# Substitutions in a nanobody against a cupin

## The starting design

The starting design is a nanobody modelled against a patch of strands and loops on its target, a cupin from Alphaproteobacteria.

Target sequence: MDFENITGVAKMAKTIDIEGEVSQMKFLEGRNRFSDTTGVFARLGEYRGDSMISAGGFSGTSQWERHPNGDEIVQIIKGSTKVILLTEDGPEEHNLNAGMFIIVPQNTWHQFNAPDGVTLMTTTPQPTEHIEEEFPPEEK

Starting design: QVQLVESGGALVQPGGSLRLSCAASGFKGKLLYVRWYRQAPGKEREWVAGMHVILGETSYEDSVKGRFTISRDDARNTVYLQMNSLKPEDTAVYYCNVVQRREYWGQGTQVTVSS

Modelled complex:
């Protein structure tokens, strides 16, 4: 779906069927830091001109990622996941299941682990930095 | 502050066993990864075994699979490497490596396997 508005026209509100959109995407089983996520996440809309609302499902463990331009909302639609935030004092674990969300602070490396599978929706300030390496580089 | 103290290195005959320990102290909060490396004379330091502390996942270099076991005692914040069926090619200085936000290295403990 194209996120750009027609020049000079105010945005119109649209109702998004999250489950309907996600049902058209691939569910990524056995995700690891090398997995190709092409076709896994539906792009649902733009928020505030700088953020993408996306949703998708997977099992396994994601790459480490962070969002240098703002906080991220991560909402759990179905299933469960651990979210590991890498803080100055080391890793911080958060266990989330359907009906819960977390606000991941700006520029904080985080990783998802969902051995039993998760479907989540994110509101993510662009761009995303992510790495294939086992753990993120030290800051300064 | 932060300290990693390795112990357990010794001279042992081929086929023998050793258990290396790495006592980690001064860390604030949980560790992310614990790993063992080794460096034989004239060679580059090489990864031997690792554990994702949060997830409990372990991995091993091919030449040590089935002979070496990495483990951790959460209460004592101590990392172990159980080495069985030792071979002369296992002779090296063994280093503990810990990741929290950054990497930390121990000073190493000498393992010598000689007939």
């Amino acid at each position: 779906m194209d996120f750009e508005n027609i020049t000079g026209v105010a945005k119109m509100a649209k109702t998004i069927d999250i489950e309907g959109e996600v049902s058209q995407m691939k569910f990524l089983e056995g995700r690891n830091r090398f997995s190709d996520t092409t076709g896994v996440f539906a792009r649902l809309g733009e928020y505030r001109g700088d953020s993408m609302i996306s949703a998708g499902g997977f099992s396994g463990t994601s790459q480490w990622e962070r969002h240098p331009n703002g906080d991220e909302i991560v909402q759990i639609i179905k299933g469960s996941t651990k979210v590991i935030l890498l803080t100055e004092d080391g890793p911080e674990e958060h266990n989330l299941n359907a009906g819960m969300f977390i606000i991941v602070p700006q520029n904080t490396w985080h990783q998802f682990n969902a051995p039993d599978g998760v479907t989540l929706m994110t509101t993510t300030p662009q761009p995303t930095e992510h790495i294939e390496e086992e753990f993120p580089p030290e800051e300064k | 502050q932060v300290q990693l103290v390795e112990s357990g290195g010794a001279l042992v005959q081929p086929g023998g066993s050793l258990r290396l320990s790495c006592a980690a102290s001064g860390f604030k909060g949980k560790l992310l990864y614990v790993r063992w490396y080794r460096q034989a004379p004239g060679k580059e330091r090489e990864w031997v075994a690792g554990m994702h502390v949060i997830l409990g996942e372990t991995s091993y270099e091919d030449s040590v699979k089935g002979r070496f076991t990495i483990s951790r005692d959460d209460a004592r914040n101590t990392v172990y490497l159980q080495m069985n069926s030792l071979k002369p090619e296992d002779t090296a200085v063994y280093y503990c490596n810990v990741v929290q936000r950054r990497e930390y290295w121990g000073q190493g403990t000498q393992v010598t396997v000689s007939s």

Residues are numbered sequentially along each chain, without an antibody numbering scheme. Every structure here, like every gain, loss or tie in binding, is computed rather than measured.

The binder's CDR1 and CDR2 loops cover the strands, placing K30, L32, I54 and L55 against a surface that includes target W64, I84, P91 and E93. Binder Y33 and R35 meet target E134 and F135 in a loop near the end of the chain. CDR3 reaches both that loop and the one carrying target D89. Each step makes one substitution in the best design so far.

## Step 1: Q to M at position 100

Binder Q100, in CDR3, rests against target D89 and G90 and hydrogen bonds to the D89 backbone. Once methionine is in the sequence, affinity is expected to be about the same, so the starting design stays.

M100 only grazes target L86, D89 and G90. Elsewhere, hydrogen bonds appear from binder Y33 to target W64 and from binder E57 to target T61. Either these compensate, or the glutamine contributes little.

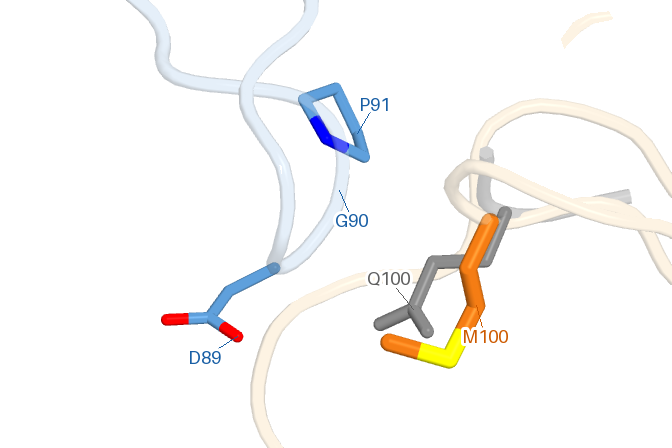
Q to M at position 100, with the old side chain gray, the new one orange, and target D89, G90 and P91 blue. Here and below, any dashes link polar atoms that lie close in one sampled model; the text goes by what most predictions agree on, which may be fewer bonds.

## Step 2: K to N at position 28

Binder K28, in CDR1, just brushes target D89. Predicted affinity for the asparagine variant stays roughly the same, and lysine is retained.

N28 makes equally little contact, suggesting a peripheral position. The hydrogen bonds gained in step 1 appear here too, while binder Q100 lets go of target D89 and G90.

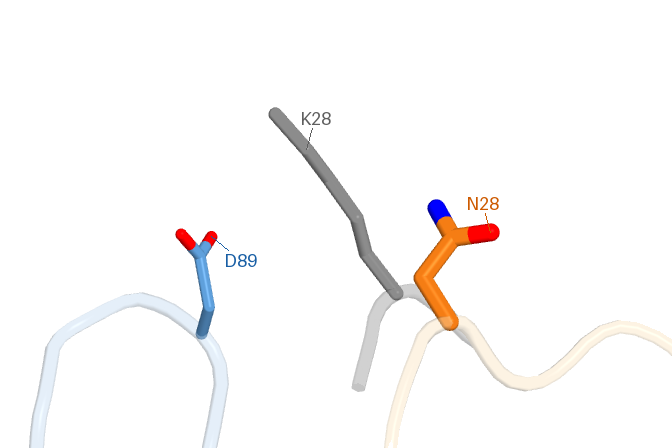
K to N at position 28, with target D89.

## Step 3: K to Y at position 30

Binder K30, in CDR1, lies against target P91 and forms a salt bridge with target E93. Assessed with tyrosine here, the binder is predicted to underperform the best design so far, and the substitution is dropped.

The placement of Y30 is uncertain, so its contacts cannot explain the result. A plausible cause is the loss of a positive charge opposite the target's glutamate.

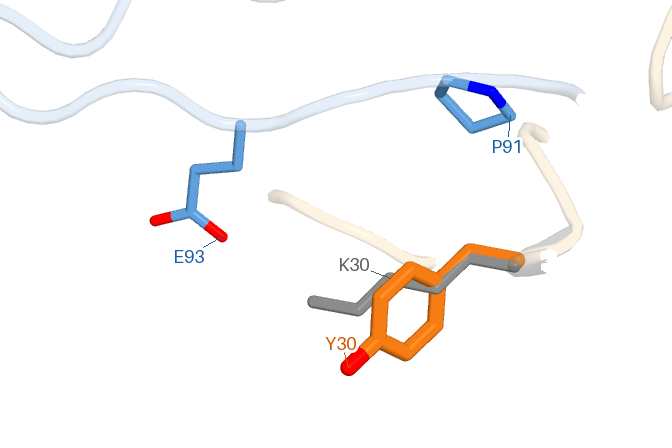
K to Y at position 30, with target P91 and E93.

## Step 4: I to V at position 54

Binder I54, in CDR2, sits on the target strand residues K82, I84, P91 and E93. Given valine, modelled binding to the target stays about level, and isoleucine remains.

V54 keeps these contacts except the one with target K82. Valine is also branched and nonpolar but one carbon smaller, and it apparently preserves the packing that matters.

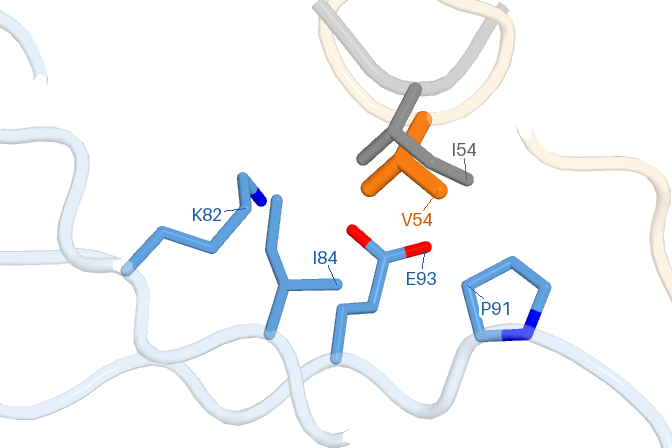
I to V at position 54, with target K82, I84, P91 and E93.

## Step 5: L to F at position 31

Binder L31, in CDR1, makes only glancing contact with target P91. Due to the phenylalanine, the predicted interaction is reinforced, and this variant becomes the best design so far.

F31 also only skims target P91, but over in CDR3, binder R101 gains a hydrogen bond to the backbone of target P136. The ring may influence how the binder's loops settle, since its direct contact does not explain the gain.

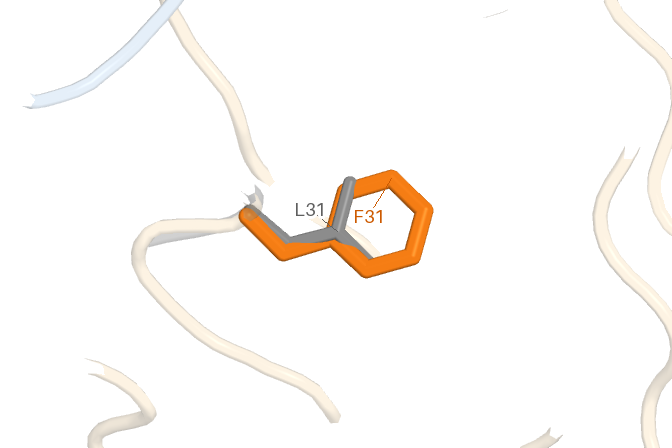
L to F at position 31, with no target residue near enough to be drawn.

## Step 6: Y to L at position 33

Binder Y33, in CDR1, leans on target E134 and F135 and hydrogen bonds to the E134 backbone. Once leucine is in the sequence, affinity is predicted to be higher, so L33 is carried forward with F31.

L33 touches both target residues without the hydrogen bond, and binder L55 loses contact with target K82. A smaller nonpolar side chain may fit more comfortably beside target F135. A hydrogen bond can also be worth little, because its partners must give up water to form it.

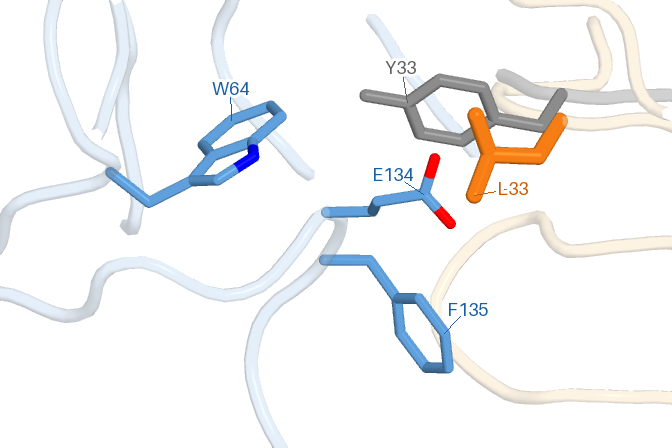
Y to L at position 33, with target W64, E134 and F135.

## Step 7: I to F at position 54

Binder I54 still covers target K82, I84, P91 and E93. Assessed with phenylalanine, the binder is predicted to fall far short of the best design so far, which keeps its isoleucine.

F54 contacts target I84, P91 and E93, and its backbone hydrogen bonds to target K82. However, binder K30 comes off target P91, and binder Q100 loses its hold on target D89. Since valine is tolerated, the likely trouble is a bulky ring disturbing the wider fit.

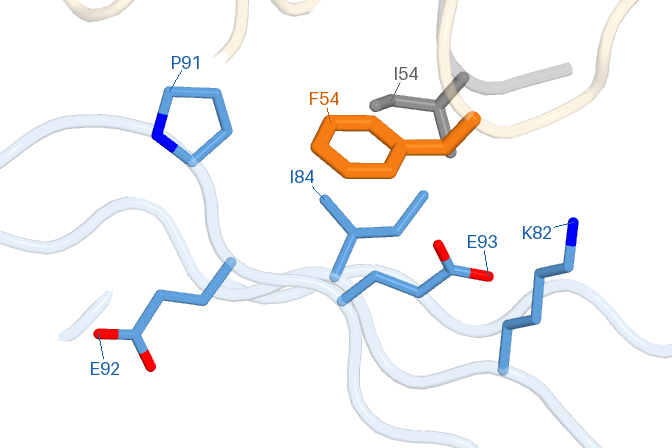
I to F at position 54, with target K82, I84, P91, E92 and E93.

## Step 8: V to M at position 99

Binder V99, in CDR3, nestles against target F135. Given methionine, computed binding drops steeply, and valine stays.

M99 meets target P136 instead. Binder L32 and R101 pick up contacts, but target E134 loses its salt bridge with binder R35 and its packing with binder L33. The hydrogen bond from binder R101 to target P136 also goes. The longer side chain probably cannot fit without shifting this target loop relative to the binder.

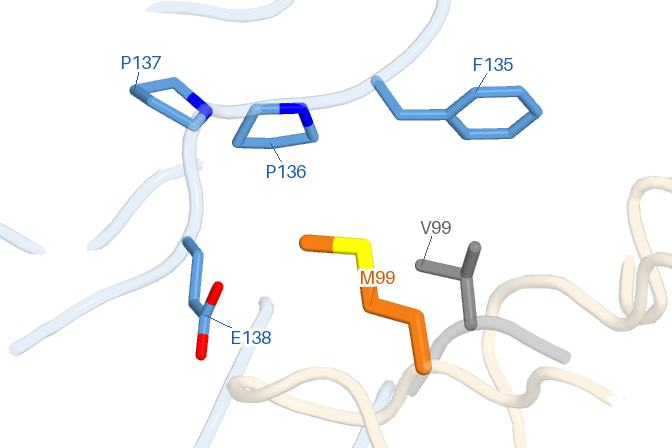
V to M at position 99, with target F135, P136, P137 and E138.

## Step 9: R to Y at position 101

In the best design so far, R101 of CDR3 lies along target L86 and E88 and hydrogen bonds to the backbone of target P136 and P137. Due to the tyrosine, the modelled interaction is undermined, so arginine is kept.

Y101 rests on target T87 and E88 without the backbone bonds, and binder R102 loses a salt bridge to target E88. Arginine can donate hydrogen bonds to several carbonyls at once, which probably lets it span the two target loops as tyrosine cannot.

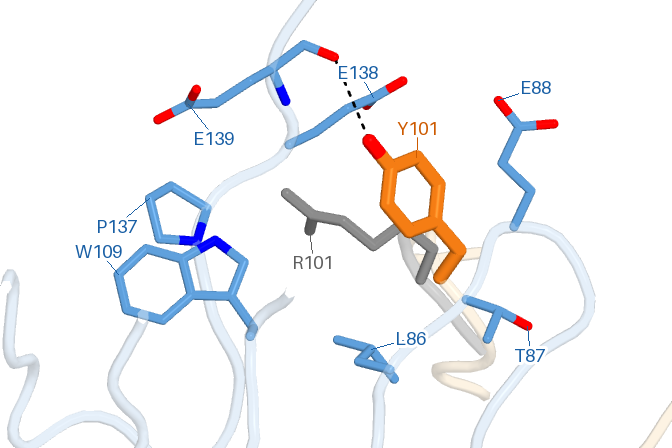
R to Y at position 101, with target residues including L86, T87, E88 and P137.

## Step 10: R to K at position 102

Binder R102, in CDR3, forms salt bridges with target E88 and E138 and presses against the latter. Once lysine is in the sequence, predicted affinity is essentially unchanged, and arginine remains.

K102 still touches target E138 but makes neither salt bridge. Those pairings therefore seem dispensable, at least while a positive charge stays near this acidic surface.

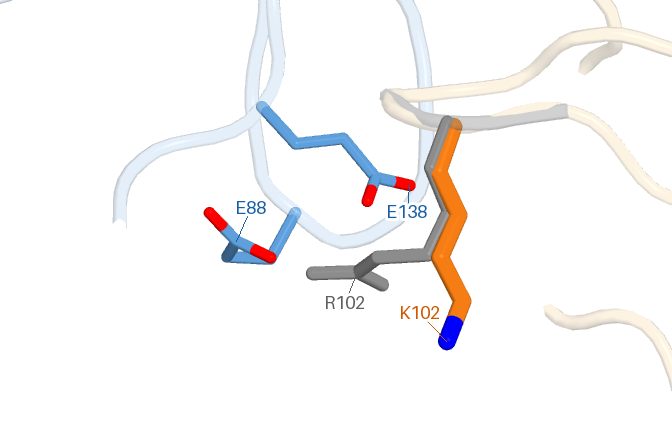
R to K at position 102, with target E88 and E138.

## Step 11: H to N at position 52

Binder H52, in CDR2, scarcely reaches target Q111. Predicted affinity for the asparagine variant goes up, and N52 joins F31 and L33 in the best design so far.

N52 has no consistent contact with the target, and binder I54 no longer touches target K82. The contacts leave the gain unexplained, although a smaller side chain might let CDR2 settle more easily.

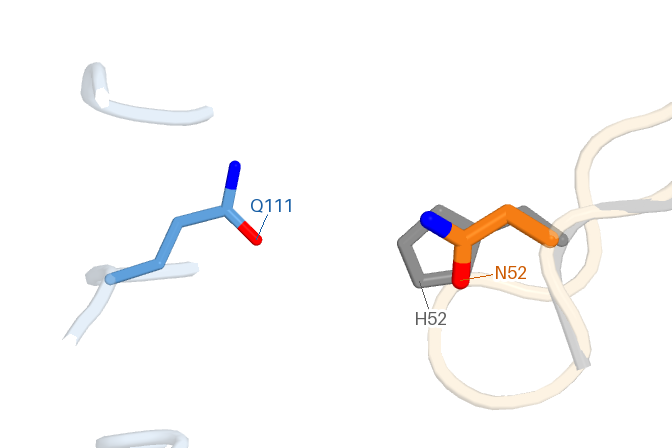
H to N at position 52, with target Q111.

## Step 12: K to R at position 30

Binder K30 still rests on target P91 and pairs with target E93. Assessed with arginine, the binder is predicted to perform much like the best design so far, so lysine stays.

R30 keeps the salt bridge but gives up the proline contact. Together with the tyrosine result, this suggests that charge matters more here than packing.

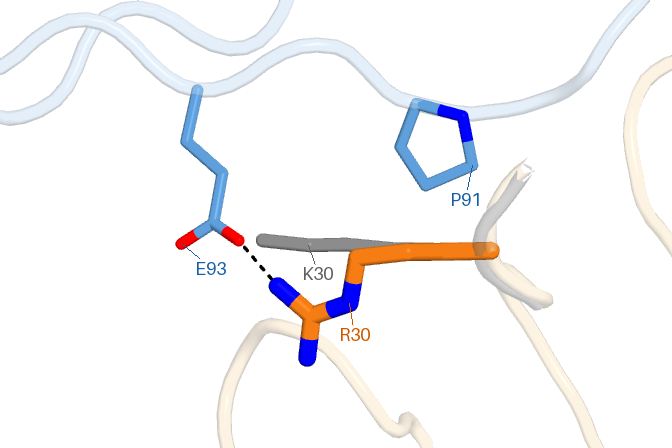
K to R at position 30, with target P91 and E93.

## Step 13: V to L at position 99

Binder V99 sits against the ring of target F135. Given leucine, predicted binding falls sharply, and the substitution is set aside.

L99 keeps that contact and adds target E138. Yet, as with methionine, binder L33 and R35 lose their interactions with target E134, and binder R101 loses its bond to target P136. Binder E57 also comes close to the like-charged target E134. Both longer side chains disrupt the same contacts, suggesting little room beyond a valine.

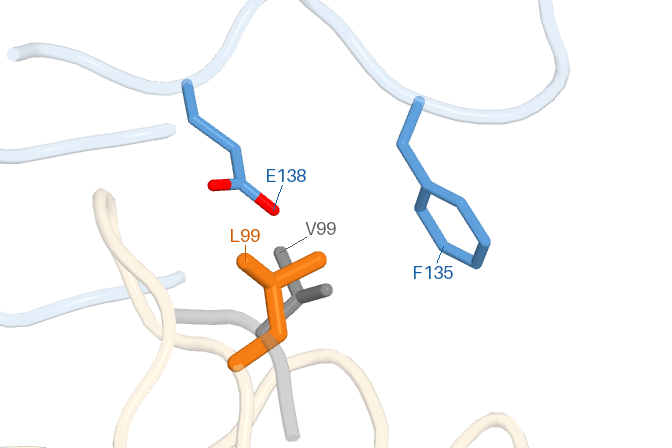
V to L at position 99, with target F135 and E138.

## Step 14: L to Q at position 32

Binder L32, in CDR1, lies against target W64 and P91. Due to the glutamine, the computed interaction is severely undermined, and leucine is retained.

Q32 touches both and reaches target F135, while binder L55 gains target T61. However, the salt bridge from binder R35 to target E134 breaks, and binder K30 and Q100 lose contact with target P91 and G90, respectively. Placing a polar amide among nonpolar rings probably costs more than the added contacts return.

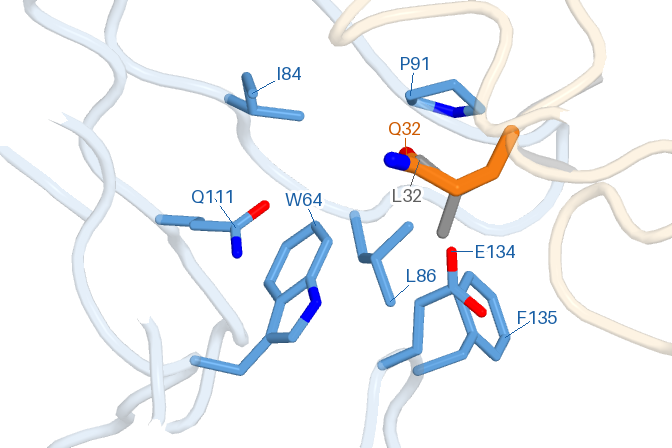
L to Q at position 32, with target residues including W64, P91, E134 and F135.

## Step 15: L to R at position 33

Binder L33 contacts target E134 and F135. Once arginine is in the sequence, affinity is expected to be lower, so leucine stays.

R33 keeps target F135 and forms a salt bridge with target E138, while binder R35 switches from target E134 to E138. Binder L32 gains packing, but binder V99 leaves target F135 and binder R101 loses its bond to target P136. The new charge pairs seem to come at the expense of the existing fit, and compact leucine fares better here than either tyrosine or arginine.

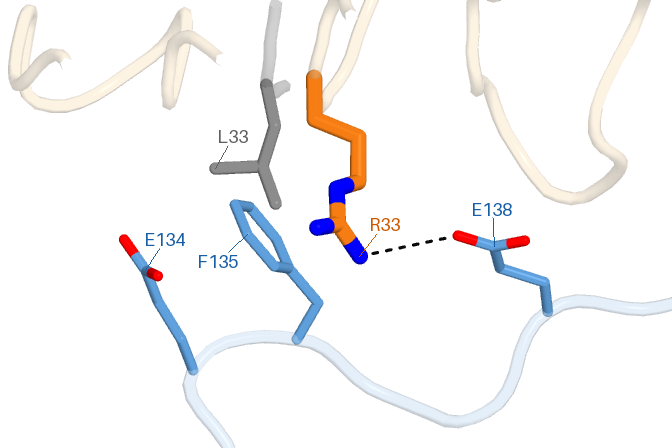
L to R at position 33, with target E134, F135 and E138.

## The final design

The best design overall carries L to F at position 31, Y to L at position 33 and H to N at position 52. It is predicted to bind far better than the starting design, and its interface is modelled with confidence.

Final design: QVQLVESGGALVQPGGSLRLSCAASGFKGKFLLVRWYRQAPGKEREWVAGMNVILGETSYEDSVKGRFTISRDDARNTVYLQMNSLKPEDTAVYYCNVVQRREYWGQGTQVTVSS

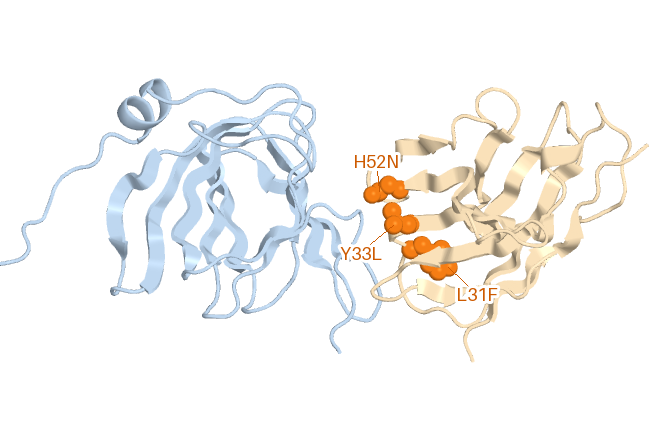
The whole final complex, with the target pale blue, the binder pale orange and the side chains that differ from the start as orange spheres.

## What this target wants from a binder

The predictions favor modestly sized nonpolar side chains at the main packing sites: binder L32 on target W64 and P91, binder L33 and V99 on target F135, and isoleucine or valine at binder position 54 over target I84 and P91.

Around these, they favor lysine or arginine at binder position 30, opposite target E93, and arginine at position 101 for the backbone of target P136 and P137. Binder position 102 accepts either arginine or lysine. The salt bridge from binder R35 to target E134 looks worth preserving because several unfavorable variants lose it, although no step tests it alone. Binder F31 and N52 are preferred despite making little or no direct contact.

The predictions disfavor tyrosine at binder positions 30 and 101 and arginine at 33. They weigh most heavily against polar glutamine at 32, bulky phenylalanine at 54, and methionine or leucine at 99, each of which adds a local contact while disturbing others across the interface.